Target, a bacterial HNH endonuclease: MSLDELKLGFFYSNGAYGRTWGVRQLADIAADAETGEMVFHFKGIAGTCRRKKGHCSPDEFARWARYQVTLVENDWKRVGGDAPAEPQAD

Starting antibody Fv, with each chain numbered sequentially: VH: EVQLVQSGAEVKKPGESLNISCKASGYNFTKASIAWVRQLPGKGLEWMGIIDPSNSETRYSPSFQGQVTISADKSISTAYLQWRSLKASDSAVYYCARDNNHGISFDLWGRGTLVTVSS VL: QSVLTQPPSVSGAPGQRVTISCAGSSSNIGDNDLVYWYQQLPGTAPKLLIYGNDLRSSGVPDRFSGSKSGTSASLAITGLQAEDEADYYCQSEDDTEEFEDVFGTGTKVTVL

This is the structural model for those sequences.
Amino acid sequence: MSLDELKLGFFYSNGAYGRTWGVRQLADIAADAETGEMVFHFKGIAGTCRRKKGHCSPDEFARWARYQVTLVENDWKRVGGDAPAEPQAD
Amino acid sequence: EVQLVQSGAEVKKPGESLNISCKASGYNFTKASIAWVRQLPGKGLEWMGIIDPSNSETRYSPSFQGQVTISADKSISTAYLQWRSLKASDSAVYYCARDNNHGISFDLWGRGTLVTVSS
Amino acid sequence: QSVLTQPPSVSGAPGQRVTISCAGSSSNIGDNDLVYWYQQLPGTAPKLLIYGNDLRSSGVPDRFSGSKSGTSASLAITGLQAEDEADYYCQSEDDTEEFEDVFGTGTKVTVL
């Protein structure tokens, strides 16, 4: 995704299939104490990243994120698209 | 059918060891974490800790760190809660619960294992 | 350490509405936190009712509803029935480094 599509508190999926599929929430945007560079802090919400915190550069997050998602009726659905079958952990 | 089957009730004395089990069936055991939850008699639910069976990564509530061991054997789809030395204050019902990896949290629970520790 | 505070009991007559509060803090019921609700019938294991603040689990009737506002959450039961007499727990994930689960203190619902 592009950086201007990434918003604090929102959920994003990498759109992968199987074991690499995940959902992250962008939890905080901060400056690195040593370098002053912008850092994205995130929570793993679904998939193999669930219950894991992480941080990365904005560009790294944007490369990982395929599209914005929201949780609806036991499923993560793409925001602003027709809701095709999304990858799910079965 | 999708279920968590827990080992039977235990009657123990203080100082004895114990290993209780939680066997998963009907789903891929390595795709969801298993939490252990204590319920003291007449009290509420207490989160003890959680294990990711895919890599054996475990996390404990600070109140239970060093008091119990959580483990899993993915070859038989089973999680364990273990004590080296039981105390009378460990008398409770112990639940295992599946943490659904879609962020739905504890969508599947075992029936509980009653542990009675008396001198 | 973190505690989600619920009233010890609430009661209502059949057909009435009851609500159960769940009071937390910004670290466990903040803007970015999801709240879950469980029903525990007497002598049984807990059962998931509500996930993601306001979404009903499979098979849960629409008379159960969840909401979140500020650092608090609420479970409402409308059309109260005798089988709703149970203990109810809220749950969230504390925003600590390791994500600890935090259960509420529990609320006994009595049907009069």
């Amino acid at each position: 995704m592009s950086l201007d599509e990434l918003k604090l508190g929102f959920f994003y999926s990498n759109g992968a299939y199987g074991r690499t599929w995940g959902v992250r929430q962008l939890a905080d945007i901060a400056a690195d104490a040593e370098t002053g560079e912008m850092v994205f802090h995130f929570k793993g919400i679904a998939g193999t990243c669930r219950r894991k915190k992480g941080h990365c550069s904005p560009d790294e997050f944007a490369r990982w994120a395929r599209y914005q998602v929201t949780l609806v009726e036991n499923d993560w659905k793409r925001v602003g698209g027709d809701a095709p079958a999304e990858p799910q952990a079965d | 059918e999708v279920q968590l089957v827990q080992s039977g009730a235990e009657v123990k004395k203080p100082g004895e060891s114990l290993n209780i089990s939680c066997k998963a069936s009907g789903y891929n055991f390595t795709k969801a974490s298993i939490a252990w939850v204590r319920q003291l008699p007449g009290k509420g639910l207490e989160w003890m800790g959680i294990i990711d069976p895919s890599n054996s990564e475990t996390r404990y509530s600070p109140s239970f760190q060093g008091q119990v061991t959580i483990s899993a054997d993915k070859s038989i789809s089973t999680a364990y809660l273990q004590w080296r030395s039981l105390k009378a204050s460990d008398s409770a019902v112990y639940y295992c619960a599946r943490d659904n990896n879609h962020g739905i949290s504890f969508d599947l629970w075992g029936r509980g294992t009653l542990v009675t520790v008396s001198s | 350490q973190s505690v989600l505070t619920q009233p010890p009991s609430v009661s209502g007559a059949p057909g009435q509405r009851v609500t159960i509060s769940c009071a937390g803090s910004s670290s466990n019921i903040g803007d970015n936190d999801l709240v879950y609700w469980y029903q525990q019938l007497p002598g049984t294991a807990p059962k998931l009712l509500i996930y993601g603040n306001d979404l009903r689990s499979s098979g849960v009737p629409d008379r159960f509803s969840g909401s979140k506002s500020g650092t608090s959450a609420s479970l409402a039961i409308t059309g109260l029935q005798a089988e709703d007499e149970a203990d109810y727990y809220c749950q969230s994930e504390d925003d600590t480094e390791e994500f600890e689960d935090v259960f509420g203190t529990g609320t006994k619902v009595t049907v009069l």

All structures here are predictions, and the binding verdicts are computed from them rather than measured.

## Round 1

Once heavy-chain Ile104→His + light-chain Gly52→Thr + light-chain Leu55→Tyr are introduced, the antibody is predicted to bind far more weakly. Originally, Ile104 rests against target Asn74, Leu55 lies on target Leu71, and Gly52 just reaches that same leucine. Larger side chains may crowd this patch, but the variant cannot be placed reliably on the target, and no single change can be blamed. The starting design remains the current lead.

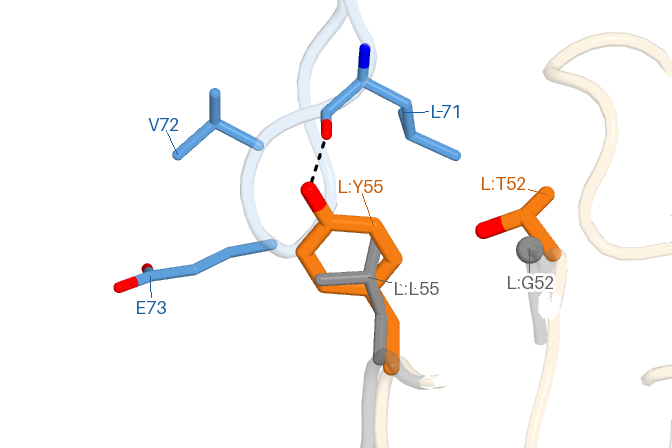
Light-chain Leu55→Tyr and Gly52→Thr near target Leu71, Val72 and Glu73, with old side chains gray, new ones orange and target residues blue. Each close-up shows one of several predicted models, with close polar atoms joined by dashes; some don't hold up in repeat predictions, and the text doesn't count them.

## Round 2

Heavy-chain Asp99→Glu against this target: unfavorable in the prediction. Either acid forms salt bridges from CDR-H3 to target Arg50 and Arg51, but with glutamate, heavy-chain His102 loses its contact with target Trp21. The extra methylene may displace the loop while preserving the charge pairing. Asp99 stays.

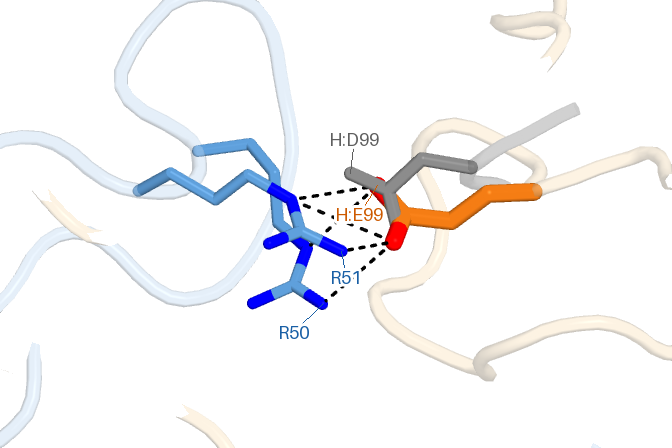
Heavy-chain Asp99→Glu with target Arg50 and Arg51.

## Round 3

Think of heavy-chain Ser33→Trp as an upgrade to predicted binding. The small CDR-H1 serine has no consistent partner, whereas tryptophan hydrogen-bonds to the backbone of target Arg50 and lies against Arg51. An indole suits this spot, offering both an NH donor and a broad face for an arginine to rest on. Light-chain Leu34 also gains contact with target Phe11. This variant becomes the current lead.

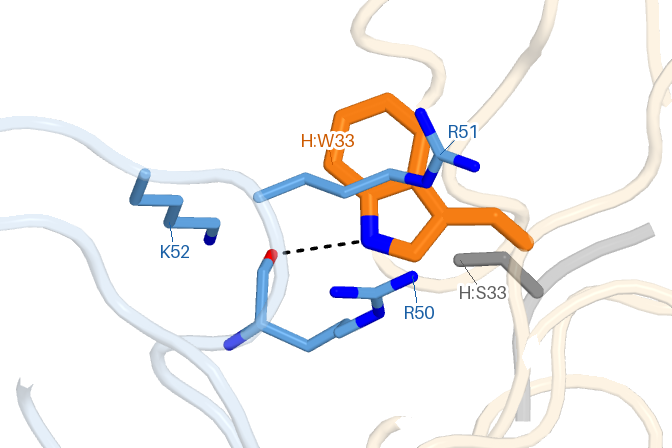
Heavy-chain Ser33→Trp with target Arg50, Arg51 and Lys52.

## Round 4

Introduced into the light-chain framework, Tyr51→Val leaves predicted affinity about the same. Tyrosine contacts target Leu71 and Asn74 and hydrogen-bonds to the latter, while the shorter valine hardly reaches either. Light-chain Asn32 also loses a hydrogen bond to the backbone of target Ala27. The contacts do not explain why these losses cost so little. The change is not kept.

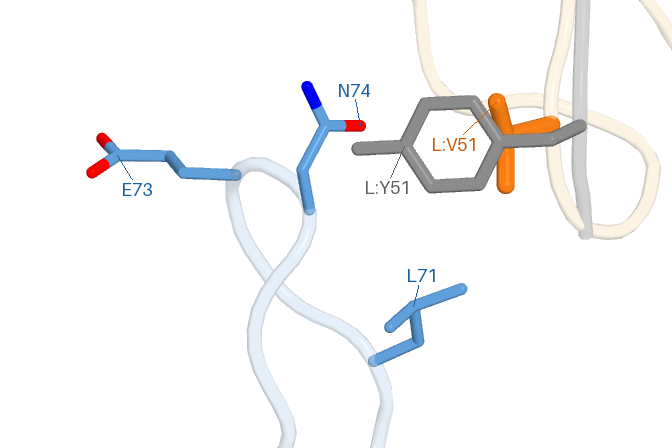
Light-chain Tyr51→Val with target Leu71, Glu73 and Asn74.

## Round 5

Heavy-chain Ile50→Asp + Asn101→Lys + Ile104→Gln is predicted to strongly disfavor complex formation. In the current lead, Ile50 contacts target Arg51, Ile104 contacts target Asn74, and Asn101 pairs backbone to backbone with target Gly47. No dependable complex emerges for the variant. Removing two hydrophobic side chains and adding a lysine near target arginines are both plausible costs. All three changes are dropped.

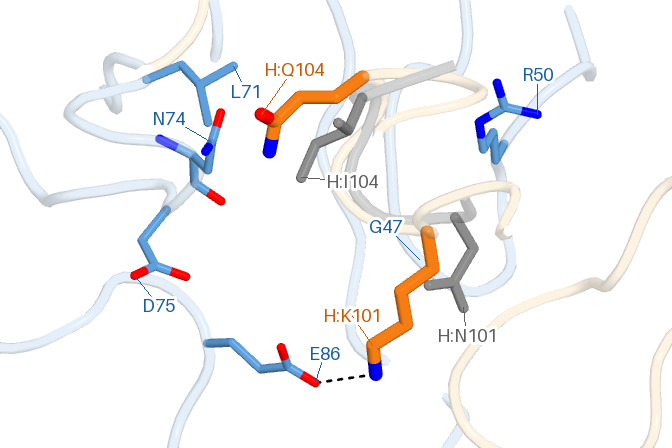
Heavy-chain Asn101→Lys and Ile104→Gln with target residues including Gly47, Arg50, Leu71 and Asn74.

## Round 6

Entry for light-chain Asn32→Tyr + Phe99→Ser. Predicted verdict: improved binder. In CDR-L1, Asn32 hydrogen-bonds with target Gln25, Ala27 and Lys43. Tyrosine keeps only the bond from its backbone to Gln25, but settles against target Leu8 and Gly9. In CDR-L3, serine gives up the phenylalanine's contacts with target Arg51, Lys52 and Lys53. The new ring contact may outweigh that loss, although neither change is tested alone. Both enter the current lead.

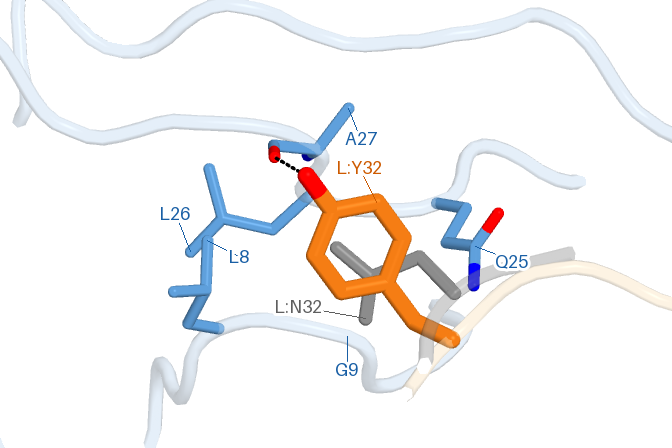
Light-chain Asn32→Tyr with target Leu8, Gly9, Gln25, Leu26 and Ala27.

## Round 7

With heavy-chain Ile50→Arg + light-chain Asp33→Arg + light-chain Leu55→Gly in place, the antibody becomes a much weaker binder in the model. Beforehand, Ile50 touches target Arg51, Asp33 forms a salt bridge with target Lys43, and Leu55 covers target Leu71 and Val72. The variant's placement is too uncertain to read contacts from. Both new arginines would probably face positive charges, and glycine has no side chain to cover a hydrophobic patch. The current lead stands.

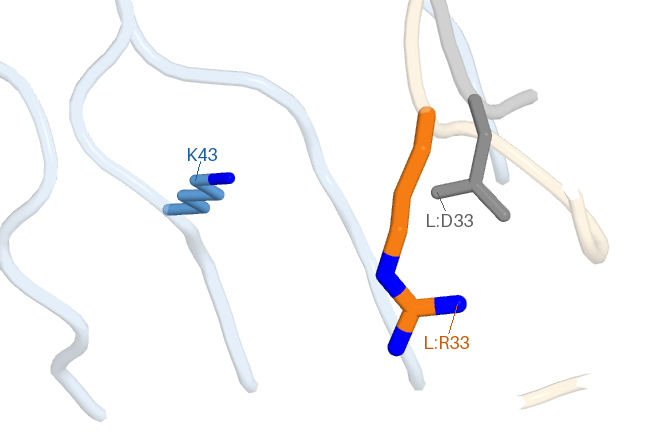
Light-chain Asp33→Arg with target Lys43.

## Round 8

Heavy-chain Trp33→Asp against this target: computed to be highly unfavorable. Aspartate finds no lasting partner, so the tryptophan's hold on target Arg50 and Arg51 disappears. Heavy-chain Asp52 also loses its salt bridge to target Lys52, and heavy-chain Arg59 trades a hydrogen bond to the Arg51 backbone for a close approach of like charges. Even beside a basic stretch, position 33 appears to need a large ring more than a negative charge. Trp33 stays.

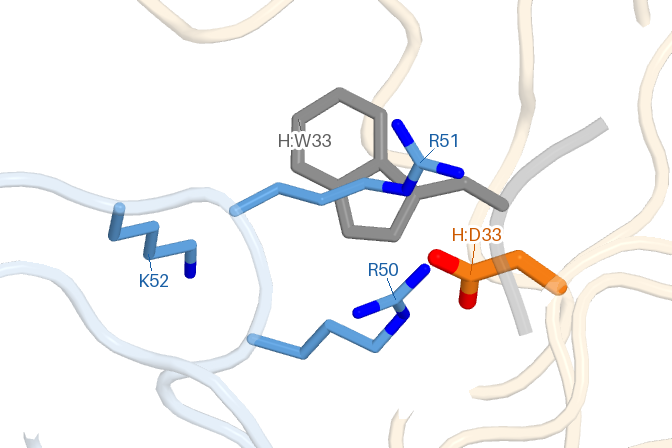
Heavy-chain Trp33→Asp with target Arg50, Arg51 and Lys52.

## Round 9

Think of heavy-chain Arg59→Lys + light-chain Tyr32→His + light-chain Asp101→Asn as roughly neutral for modelled binding. Lysine retains the hydrogen bond to the backbone of target Arg51, though not the arginine's packing. Histidine keeps the bond to target Gln25 and lies on Gly9 and Phe10 instead of Leu8 and Gly9. Asparagine replaces a salt bridge to Arg51 with a hydrogen bond. Each preserves part of the old role, which may explain the tolerance. None is carried forward.

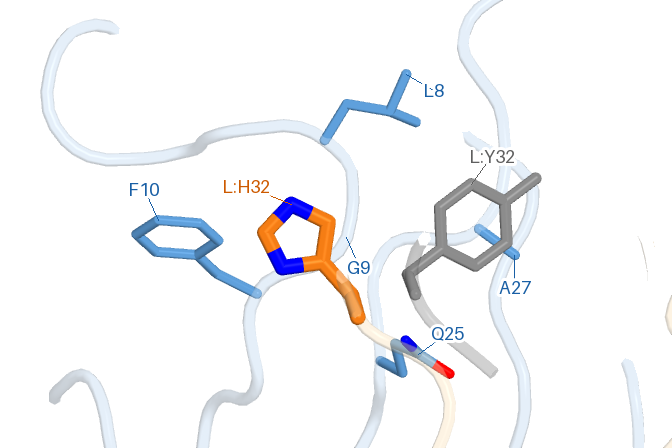
Light-chain Tyr32→His with target Leu8, Gly9, Phe10, Gln25 and Ala27.

## Round 10

Introduced into CDR-H2, heavy-chain Asn55→Asp gives a predicted affinity that is essentially conserved. Asparagine only grazes target Lys52, whereas aspartate forms a salt bridge with it. Heavy-chain Glu57 and Trp33 also engage that lysine. The added contacts bring no clear benefit, perhaps because pairing charges means giving up their interactions with water. Asn55 stays.

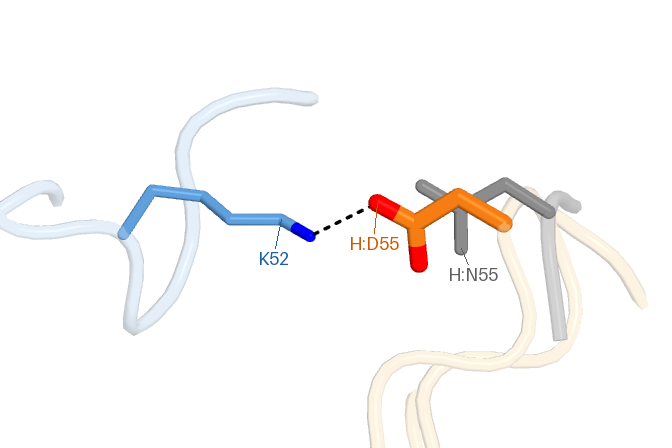
Heavy-chain Asn55→Asp with target Lys52.

## Round 11

Light-chain Thr96→Ser is expected to leave complex formation largely unaffected. This CDR-L3 threonine only brushes target Lys53 in the current lead, and serine hydrogen-bonds to it through its own backbone. Threonine makes the same bond in the starting design, so its methyl group seems to matter little. Thr96 is retained.

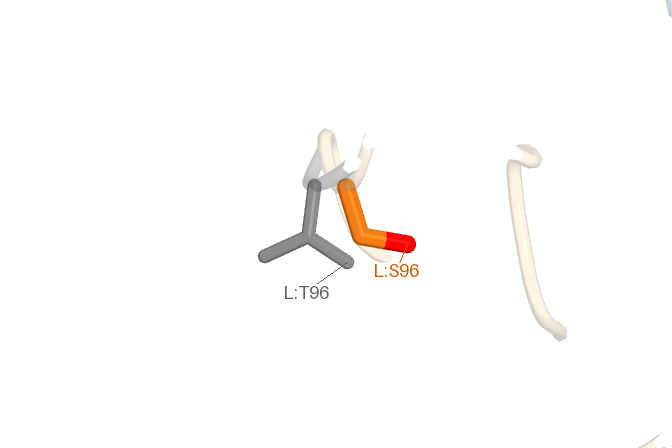
Light-chain Thr96→Ser, with no target residue near enough to draw.

## Round 12

Entry for heavy-chain Arg59→Gln + light-chain Tyr32→Trp + light-chain Tyr51→Phe. Computed verdict: severely impaired binder. Glutamine loses the hydrogen bond and nearly all contact with target Arg51. Tryptophan reproduces the tyrosine's contacts with target Leu8, Gly9 and Gln25. Phenylalanine stays on target Leu71 but, lacking a hydroxyl, drops the bond to the Asn74 backbone. Since valine is tolerated at light-chain position 51 in round 4, Gln59 is a reasonable suspect, though an unproven one. The set is discarded.

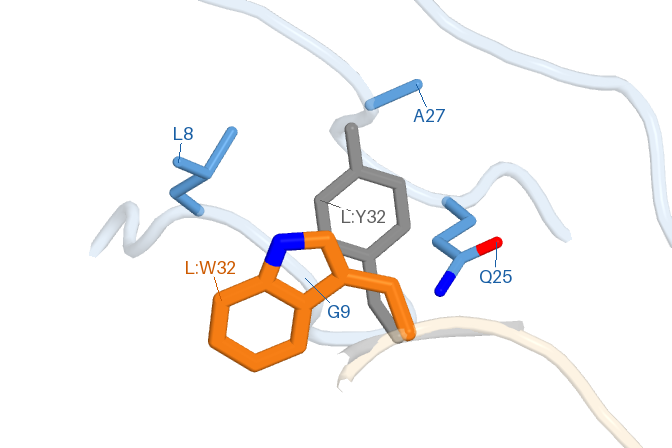
Light-chain Tyr32→Trp with target Leu8, Gly9, Gln25 and Ala27.

## Round 13

Once heavy-chain Asn101→Glu + His102→Ile + Gly103→Thr are introduced, the antibody is predicted to bind more tightly. Glu101 keeps the backbone pairing with target Gly47 and now also packs there. Ile102, like histidine, contacts target Trp21 and bonds through its backbone to target Trp76. Thr103 rests on target Asn74, whereas glycine only skims the surface.

Nearby, heavy-chain Trp33 gains packing against target Arg50, heavy-chain Ile104 reaches target Ile45, and heavy-chain Glu57 pairs with target Lys52. CDR-H3 may fit better as a whole, so the credit belongs to the set, which joins the current lead.

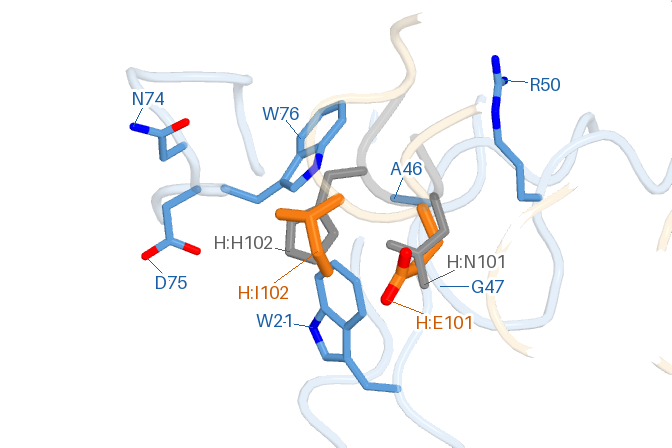
Heavy-chain His102→Ile and Asn101→Glu with target residues including Trp21, Gly47, Arg50 and Trp76.

## Round 14

Heavy-chain Asn55→Asp + light-chain Tyr51→Lys + light-chain Asp101→Thr against this target: strongly unfavorable, as modelled. Asp55 again pairs with target Lys52. Lys51 hydrogen-bonds to target Asn74 but gives up the ring's contact with Leu71, and Thr101 loses the salt bridge to target Arg51.

Heavy-chain Ile102 and Ile104 also lose contact with target Trp21 and Ala46, respectively, and light-chain Glu93 loses a salt bridge to target Lys43. Asp55 alone is neutral in round 10, which points toward one or both light-chain changes. The current lead is unchanged.

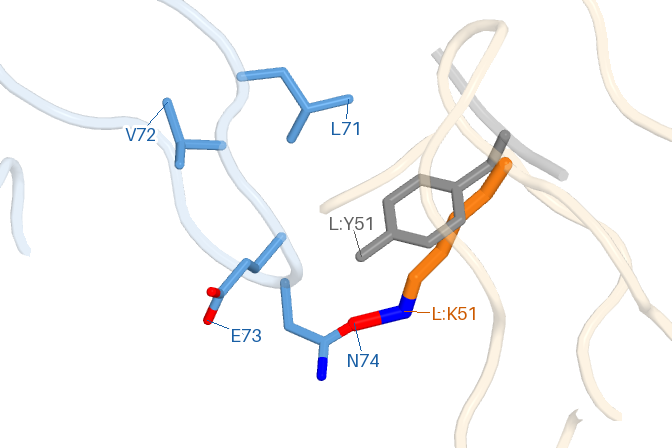
Light-chain Tyr51→Lys with target Leu71, Val72, Glu73 and Asn74.

## Round 15

Think of light-chain Leu34→Gln as a downgrade to predicted binding. This CDR-L1 leucine makes glancing contact with target Leu71, and glutamine only skims Phe11 and Leu71. Light-chain Tyr51 gains contacts with target Asn74, while heavy-chain Glu57 loses its salt bridge to target Lys52. A polar amide is probably a poor match for two hydrophobic neighbors. The change is dropped.

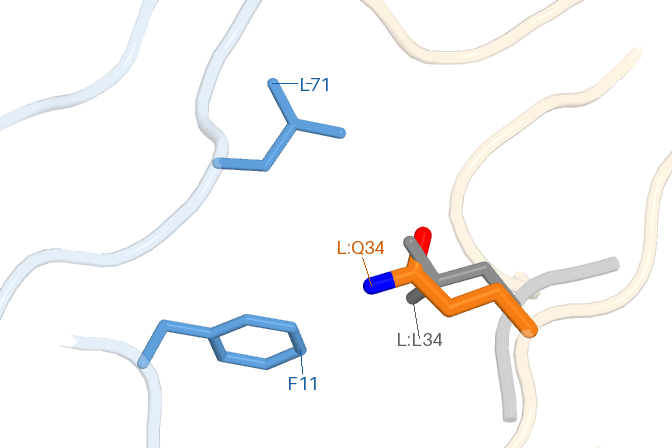
Light-chain Leu34→Gln with target Phe11 and Leu71.

## Round 16

Introduced into the remodelled CDR-H3, heavy-chain Asp99→Glu compromises predicted affinity. As in round 2, the salt bridges to target Arg50 and Arg51 survive while neighbors lose contacts. On the heavy chain, Trp33 loses its hydrogen bond to target Arg50, Arg59 its packing against target Arg51, and Glu101 its backbone pairing with target Gly47. The same outcome in two backgrounds suggests that the acid's length matters. Asp99 stays.

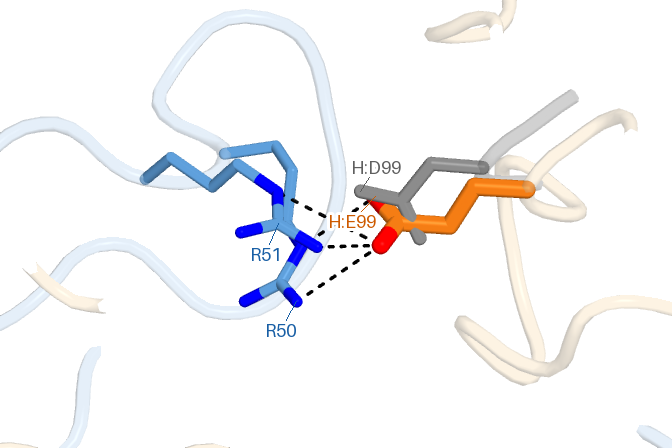
Heavy-chain Asp99→Glu beside target Arg50 and Arg51.

## Round 17

Light-chain Leu34→Phe is predicted to favor complex formation. Where leucine scarcely reaches target Leu71, phenylalanine nestles against Phe11, Leu71 and Trp76. Light-chain Tyr32 gains contact with target Phe11 but loses its bond to Gln25, and heavy-chain Glu57 loses its salt bridge to target Lys52. Together with the glutamine result, this suggests a hydrophobic patch that rewards a larger nonpolar side chain. The change is kept.

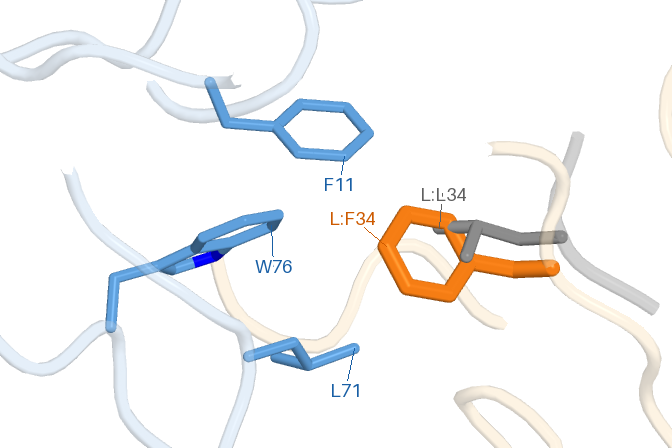
Light-chain Leu34→Phe with target Phe11, Leu71 and Trp76.

## What the predictions favor

The round 17 design is the best overall, with far better predicted binding than the start: VH: EVQLVQSGAEVKKPGESLNISCKASGYNFTKAWIAWVRQLPGKGLEWMGIIDPSNSETRYSPSFQGQVTISADKSISTAYLQWRSLKASDSAVYYCARDNEITISFDLWGRGTLVTVSS VL: QSVLTQPPSVSGAPGQRVTISCAGSSSNIGDYDFVYWYQQLPGTAPKLLIYGNDLRSSGVPDRFSGSKSGTSASLAITGLQAEDEADYYCQSEDDTEESEDVFGTGTKVTVL

It carries heavy-chain Ser33→Trp + Asn101→Glu + His102→Ile + Gly103→Thr and light-chain Asn32→Tyr + Leu34→Phe + Phe99→Ser.

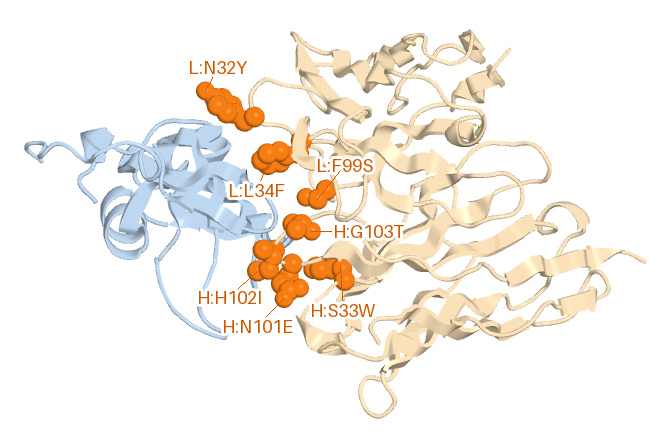
The final complex, with the target pale blue, the binder pale orange and side chains that differ from the start as orange spheres.

The predictions favor meeting the target's basic residues with both acids and packing surfaces. Heavy-chain Asp99 and light-chain Glu93 pair with target Arg50 and Arg51, with light-chain Asp101 joining at Arg51. Heavy-chain Trp33, Ile50 and Arg59 enclose that same arginine. Heavy-chain Asp52 pairs with target Lys52, and light-chain Asp95 with target Lys43.

Around this center, they favor nonpolar side chains: heavy-chain Ile102 on target Trp21, heavy-chain Ile104 on target Ile45 and Trp76, light-chain Phe34 and Leu55 around target Leu71, and a ring at light-chain position 32 beside target Gly9. The clearest individual gains come from aromatics at heavy-chain 33 and light-chain 34, where the original residues make little contact. An extra salt bridge to Lys52 adds no evident benefit.

They argue against lengthening heavy-chain Asp99, putting aspartate at heavy-chain 33, or putting a polar amide at light-chain 34. On the less direct evidence of combined changes, they also discourage adding positive charge opposite the target's basic residues, stripping hydrophobic contacts, and abandoning Arg51.